# Design review: a nanobody against a plasmid stabilization protein

The target was a plasmid stabilization system protein from Desulfovibrionaceae, or possibly one domain of it.

Target sequence: MQIRFSPESVEDLKCLYEFIAEHDMDAARATALNLKSAINRFADFPHIGHPLDDLVGVREFVFGRYVIRYMVKEGFVYVLRVWHGREDR

Starting nanobody: QVQLVESGGGVVQPGRSLRLSCAASGFTISDNFMGWYRQAPGKQRELVARIFSLLDVTNYADSVKGRFTISRDNSKNTMYLQMNSLKPEDTAVYYCAATVLSRSSGRKDYWGQGTQVTVSS

Co-folded model of the target and the binder:
């Protein structure tokens, strides 16, 4: 199953990557790669995240301090948002 | 010093293809977000496609999905935009852009000078 990213999720990745990179470029790279690896699991396990009661068809998966919001569409997983756990959802 | 140089623009008939290149110097494209933007006469500059080479993550404007493909060659430090099935509404100046991270000065956005793409029958 393919994985696609919304414009908002790409901006989320940019912001979190750049925030970490200000302090530690190696940590930023490691975090970005670990997040991508966790997201890639959705291709094999699209229902791994919990469904949201108030957003039909939307799921969230918690990965460490991050929350990945996504949808399962026909033929692909659509990543909607990537947030740090204390940020607004 | 950071530079971005676009090439590959030209005049083509509708339905034809062009490939744009953005040669980067002064930074490594694999560590940075980059993208293609375009500006038609009298219109605002708009995002066409973005890429984060480290994760191989891309996104596209709805108007170009399925026709345009952004890619990179990290060994040449170059980003590309393959533009297939070109339409007259794709006529614009195309710019490459990068957000470059610096330990001393933080984030800075860089732009190329642009390359003209004209699609006319």
């Amino acid at each position: 199953m393919q994985i696609r990213f919304s414009p908002e999720s790409v901006e989320d990745l940019k912001c979190l990557y750049e925030f970490i990179a200000e302090h530690d470029m190696d940590a930023a790279r490691a975090t970005a790669l670990n997040l991508k690896s966790a997201i890639n699991r959705f291709a094999d396990f699209p229902h791994i995240g919990h469904p949201l009661d108030d957003l039909v068809g939307v799921r969230e998966f918690v990965f460490g301090r991050y929350v990945i919001r996504y949808m399962v569409k026909e033929g692909f997983v659509y990543v909607l948002r990537v947030w740090h756990g204390r940020e607004d959802r | 010093q950071v530079q971005l140089v676009e090439s590959g623009g030209g005049v083509v008939q509708p339905g034809r293809s062009l490939r744009l290149s953005c040669a980067a110097s002064g930074f490594t494209i694999s560590d940075n977000f980059m993208g293609w933007y375009r500006q038609a006469p009298g219109k605002q500059r708009e995002l066409v496609a973005r890429i984060f080479s480290l994760l191989d993550v891309t996104n596209y404007a709805d108007s170009v999905k399925g026709r345009f493909t952004i890619s990179r060659d990290n060994s040449k430090n170059t980003m590309y935009l393959q533009m297939n099935s070109l339409k007259p509404e794709d006529t614009a100046v195309y710019y490459c852009a990068a957000t470059v991270l610096s330990r001393s000065s933080g984030r800075k956005d860089y732009w190329g000078q642009g390359t003209q793409v004209t699609v006319s029958s």

The site was mostly helical, with hydrophobic target residues such as L13, Y17 and L33 alongside charged ones such as E11, K14, E18 and R29. The nanobody met it with the CDR1, CDR2 and CDR3 loops. All complexes were modeled, and the binding outcomes were predicted from them rather than measured.

Each candidate was made from the best design so far, the incumbent, and compared with it. Residues are numbered sequentially along each chain, without an antibody numbering scheme.

## 1. L101W

The CDR3 mutation L101W was predicted to impair binding. Leucine had rested against target E18, and the larger tryptophan reached E22 as well. Elsewhere, however, binder D31 lost its backbone hydrogen bond to target Y17, binder F33 left target L13, and binder R50 came near the like charge of target K14. These shifts probably outweighed the added packing.

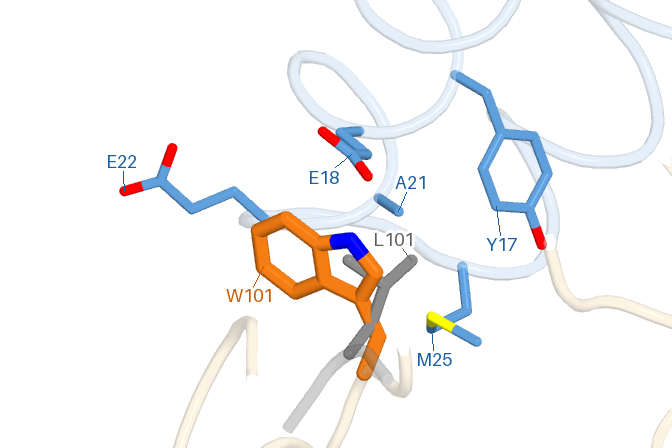
L101W near target E18 and E22, with the old side chain in gray, the new one in orange and target residues in blue. Each close-up shows one of several predicted models, with close polar atoms joined by dashes; the discussion ignores those that don't recur across predictions.

## 2. D31N

With D31N in CDR1, the candidate was predicted to bind far worse. Aspartate had made a salt bridge with target R29 and a backbone hydrogen bond to target Y17, whereas the variant could not be placed reliably. Asparagine is similar in size but neutral, which suggested that the negative charge mattered.

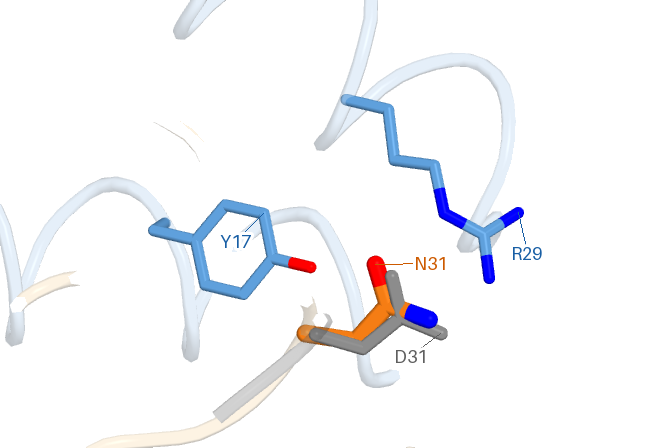
D31N in an overlay of the two binders, beside target Y17 and R29.

## 3. D31Y, L54Y and R107Y

D31Y, L54Y and R107Y put a tyrosine in each loop, and the result was far inferior by the score. Binder D31 and R107 had paired with target R29 and E18, respectively, while binder L54 lay against target R29 and L33. No dependable pose emerged. Lost charges and added bulk were both plausible causes, but their effects could not be separated.

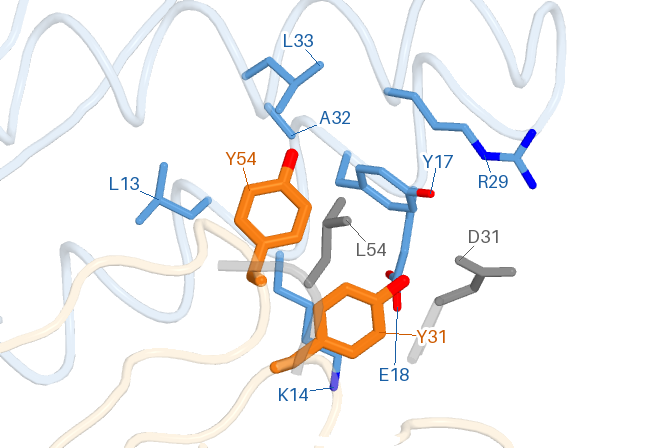
L54Y and D31Y among target residues including Y17, R29, A32 and L33.

## 4. L54V

Shortening a CDR2 side chain through L54V was predicted to be severely damaging. Leucine had packed against target R29 and L33; with valine, the binding arrangement became uncertain. Valine is also hydrophobic but branches closer to the backbone, so it may have lacked the necessary reach.

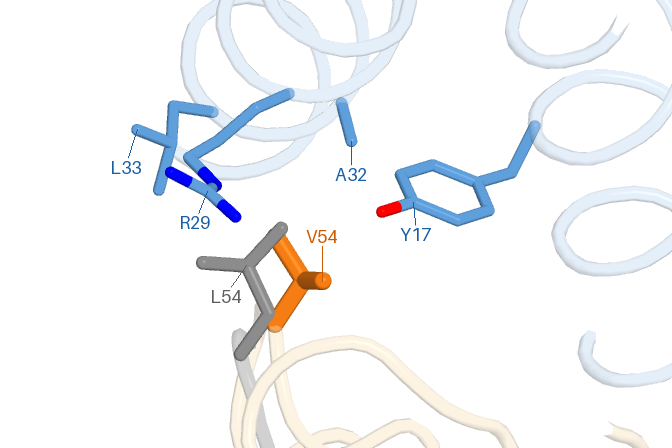
L54V with target Y17, R29, A32 and L33.

## 5. N32S, F33L and K108Y

Together, N32S and F33L in CDR1 and K108Y in CDR3 were predicted to improve binding, and all were carried forward. Serine grazed target K14, where asparagine had made no stable contact. Leucine kept the phenylalanine's packing against target K14 but gave up L13. Position 108 had no lasting target contact before or after.

Binder F52 now reached target L13, and binder D31 traded its backbone hydrogen bond to target Y17 for a side-chain one plus packing. Binder L54 lost contact with target L33. The smaller residue at binder position 33 may have let its neighbors settle, although no mutation was tested alone.

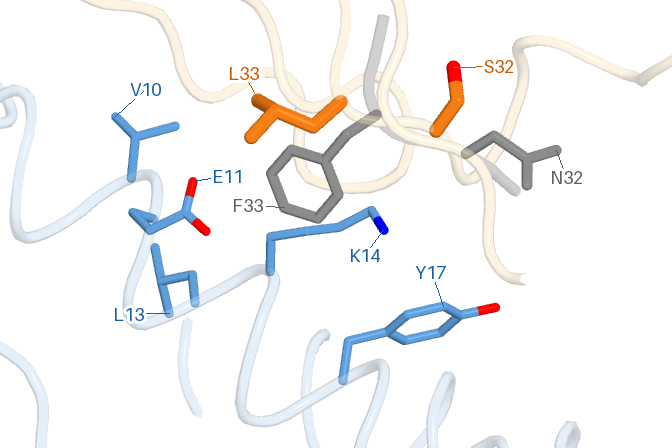
F33L and N32S beside target residues including L13, K14 and Y17.

## 6. L55F

Against the new incumbent, L55F in CDR2 was far inferior by the score. Leucine had nestled among target L13, A32, L33 and K36, with a backbone hydrogen bond to K36. Phenylalanine kept L13 and A32 and reached L35, but lost L33 and K36.

Binder V57 also left target K36, and binder D31 separated from target Y17. New contacts from binder L54 to target A32 and binder R103 to target M25 did not compensate. The ring was probably too bulky to fit without shifting the nanobody.

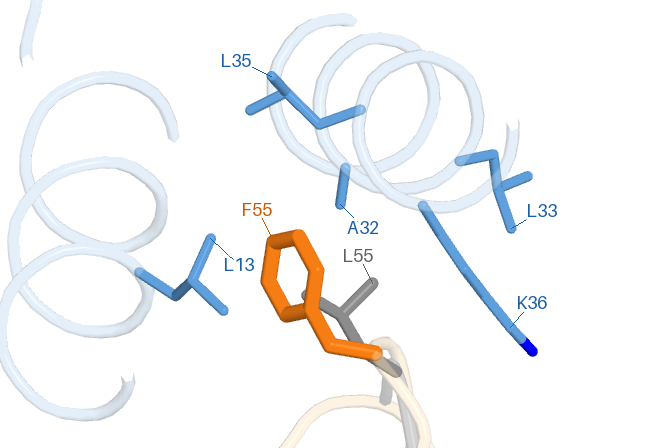
L55F among target L13, A32, L33, L35 and K36.

## 7. V100G

V100G in CDR3 was predicted to be advantageous, and this candidate became the incumbent. Valine had made no persistent contact, whereas glycine formed a backbone hydrogen bond to target K14. Glycine allows backbone angles that valine disfavors, which may have let the loop turn toward the lysine.

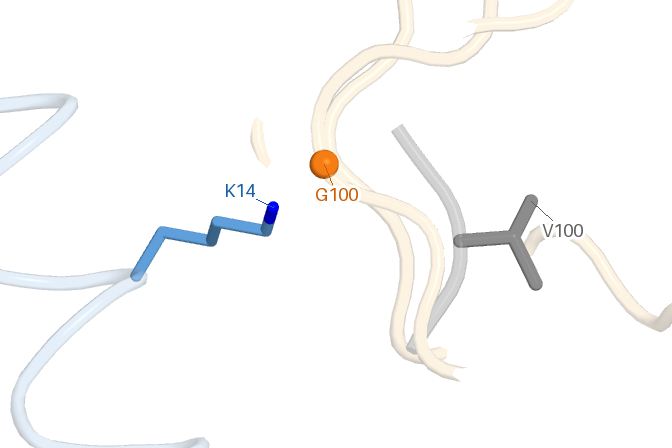
V100G in an overlay of the two binders, next to target K14.

## 8. D31S, R50D and L54H

The candidate combining D31S in CDR1 with R50D and L54H in CDR2 was predicted to bind much worse. Binder D31 and L54 had both engaged target Y17 and R29, while binder R50 had a salt bridge with target E11 and a hydrogen bond to the backbone of target P7. The variant had no convincing placement. Charge reversal opposite E11, loss of the acid near R29 and a more polar residue at position 54 could each have contributed.

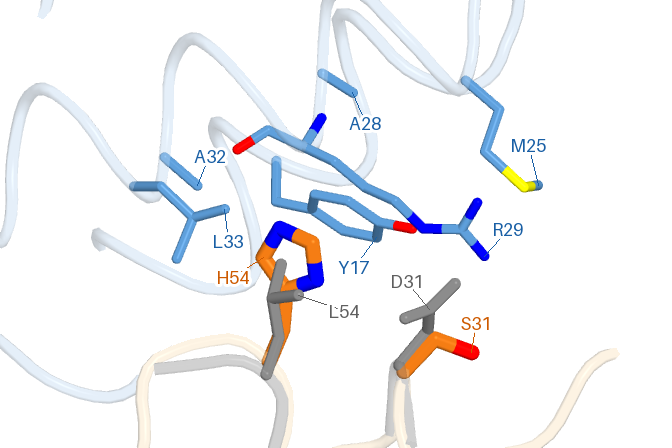
D31S and L54H in an overlay of the two binders, near target Y17, R29 and L33.

## 9. L55S

L55S was predicted to impair binding greatly. In place of the leucine's fit against target L13, A32, L33 and K36, there was no trustworthy pose. A small, polar serine would probably leave this largely nonpolar pocket unfilled.

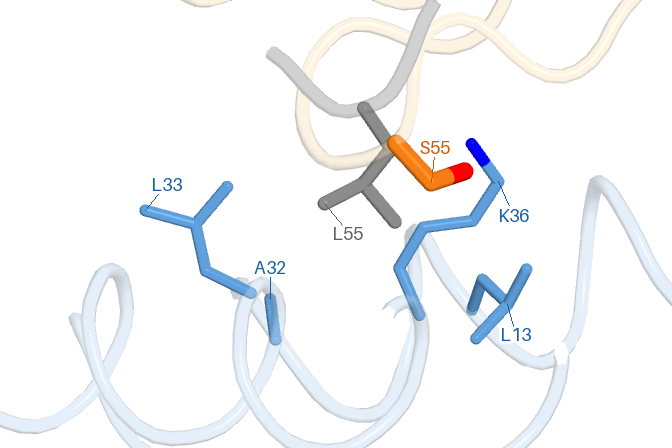
L55S in an overlay of the two binders, with target L13, A32, L33 and K36.

## 10. L55F with G100 present

Applied to the incumbent carrying G100, L55F was again far inferior by the score. Phenylalanine touched target L13, A32 and L35 and gave up the leucine's contacts with L33 and K36. As before, binder D31 lost target Y17 and binder V57 lost target K36. Binder R50 and N59 gained packing against target V10, and binder L54 against target A32, but the repeated losses pointed to a poor fit for the ring.

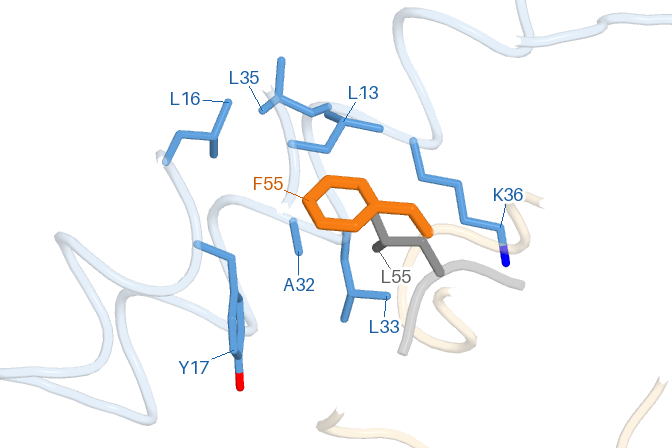
L55F surrounded by target residues including L13, A32, L35 and K36.

## 11. R107K

R107K in CDR3 was predicted to be tolerated, with essentially no change, and the incumbent stayed. Arginine had formed salt bridges with target E18 and E22; lysine kept the one with E18. A positive charge near E18 therefore seemed sufficient at this position.

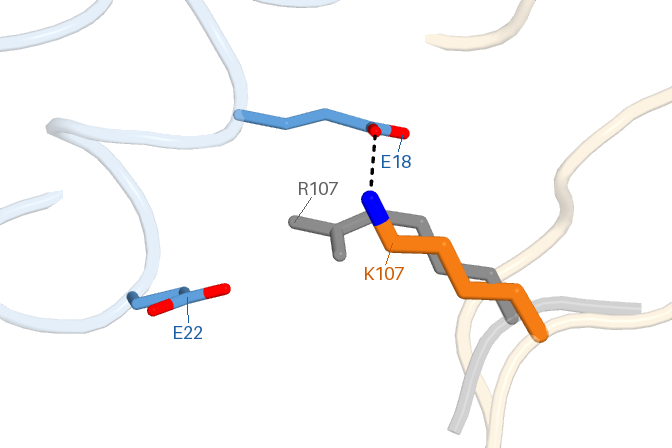
R107K opposite target E18 and E22.

## 12. L33D

A large loss of binding was predicted for L33D in the binder's CDR1. Leucine had leaned on target K14, and the aspartate variant found no reliable pose. Although an acid might seem a natural partner for lysine, both phenylalanine and leucine had packed there, probably against its hydrocarbon stem. Burying a charge in their place would be costly.

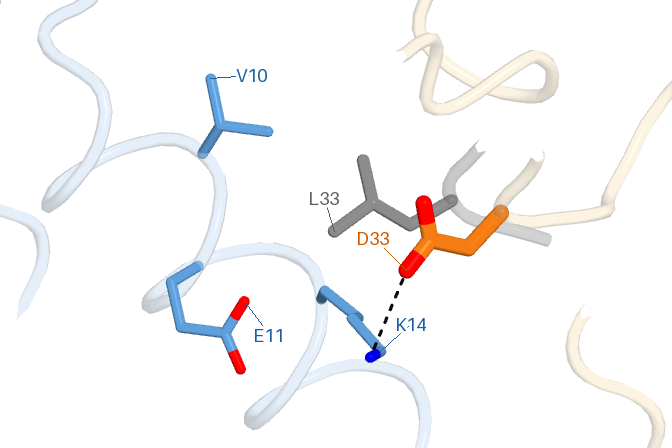
Binder L33D with target V10, E11 and K14.

## 13. L55M

The L55M candidate was predicted to bind worse, though the drop was smaller than with serine or phenylalanine. Methionine preserved the contacts with target L13, A32 and K36, including the backbone hydrogen bond, but missed target L33. Its flexible, unbranched chain apparently filled the pocket less well than leucine.

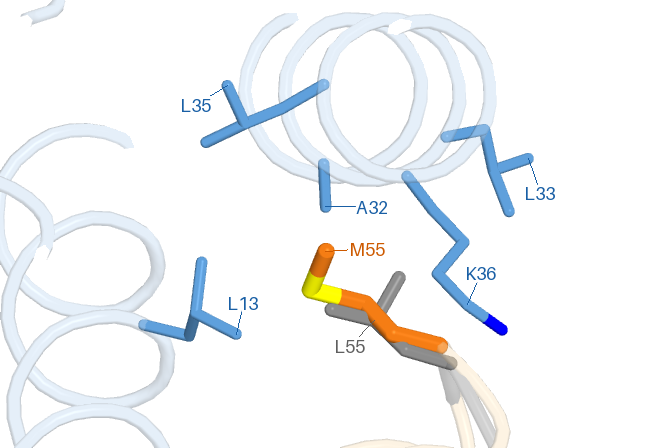
L55M among target L13, A32, L33, L35 and K36.

## 14. L55P

At the same CDR2 position, L55P was predicted to be highly damaging. Leucine had provided both pocket packing and a backbone hydrogen bond to target K36, while the proline complex could not be modeled with confidence. Proline has little reach and restricts the backbone, so it may have disturbed both roles.

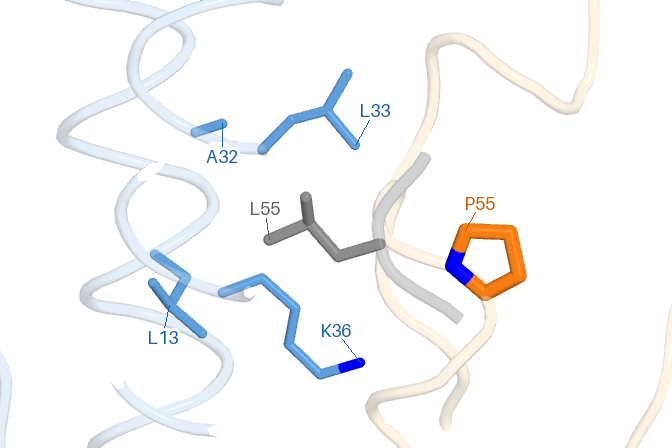
L55P in an overlay of the two binders, beside target L13, A32, L33 and K36.

## 15. F52K

F52K in CDR2 left the candidate far inferior by the score. The phenyl ring had lain against target L13, K14 and Y17, and no clear binding mode remained with lysine. The mutation probably removed a broad nonpolar contact while bringing a repelling charge toward target K14.

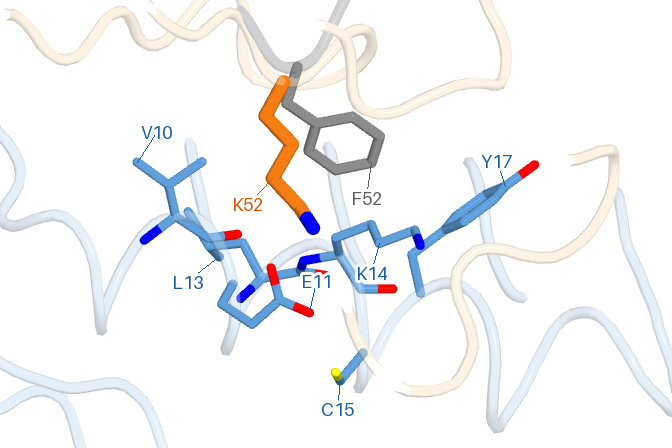
F52K in an overlay of the two binders, near target L13, K14 and Y17.

## 16. R103P

The CDR3 mutation R103P was predicted to improve binding and was kept. Arginine had lacked a consistent partner, whereas proline packed against target M25. Binder L101 also gained contacts with target E18 and E22, although binder R107 moved near the like charge of target K14. Proline may have helped both as a small nonpolar surface and by holding the loop in a suitable shape.

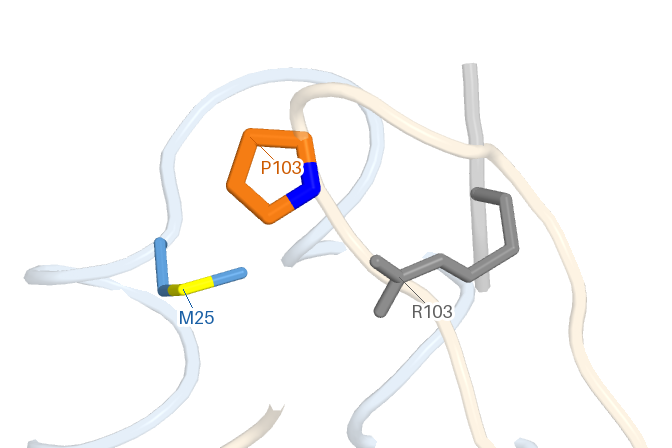
R103P in an overlay of the two binders, with target M25.

## 17. D31T

With D31T in CDR1, the nanobody was predicted to bind far worse. Threonine still touched target Y17 but lost the aspartate's hydrogen bond to it and the salt bridge with target R29. In CDR3, binder L101 lost target E18 and E22, and binder P103 lost target M25. As with D31N, a neutral polar residue appeared unable to replace the acid.

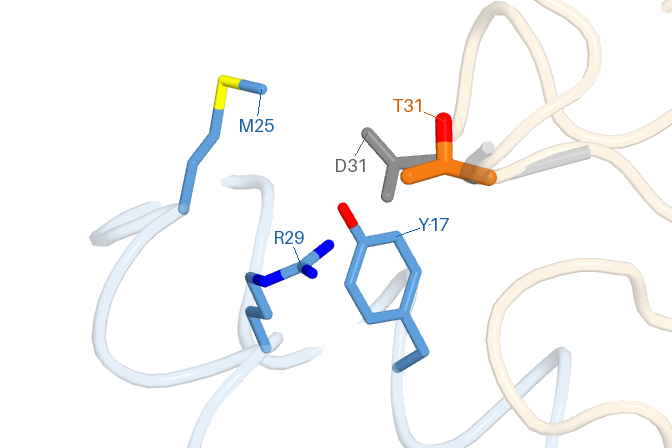
D31T with target Y17, M25 and R29.

## The final design and what the target favors

The best design was candidate 16, carrying N32S, F33L, V100G, R103P and K108Y. It was far superior to the starting nanobody by the score, and its interface was predicted with confidence.

Final sequence: QVQLVESGGGVVQPGRSLRLSCAASGFTISDSLMGWYRQAPGKQRELVARIFSLLDVTNYADSVKGRFTISRDNSKNTMYLQMNSLKPEDTAVYYCAATGLSPSSGRYDYWGQGTQVTVSS

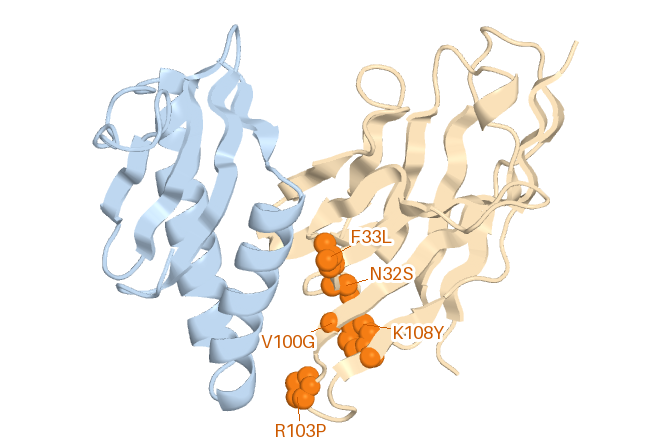
The final complex, with the target in pale blue, the binder in pale orange and side chains that differ from the start as orange spheres.

The predictions favored a closely fitted hydrophobic core in CDR2: binder F52 against target L13, K14 and Y17, binder L54 against target Y17, R29 and L33, and binder L55 among target L13, A32, L33 and K36. Leucine outperformed every replacement tried at 54 and 55.

Around that core, they favored aspartate at binder position 31 for target R29 and Y17, a nonpolar residue at 33 for target K14, and arginine or lysine at 107 for target E18. Binder R50 paired with target E11 but was never mutated alone. In CDR3, glycine at 100 and proline at 103 were preferred, possibly for loop shape, since the glycine's hydrogen bond was not among the final contacts.

The changes to avoid, according to the predictions, were neutralizing binder D31, putting aspartate at 33 or lysine at 52, shortening L54, altering the size or shape of L55, and enlarging L101 to tryptophan.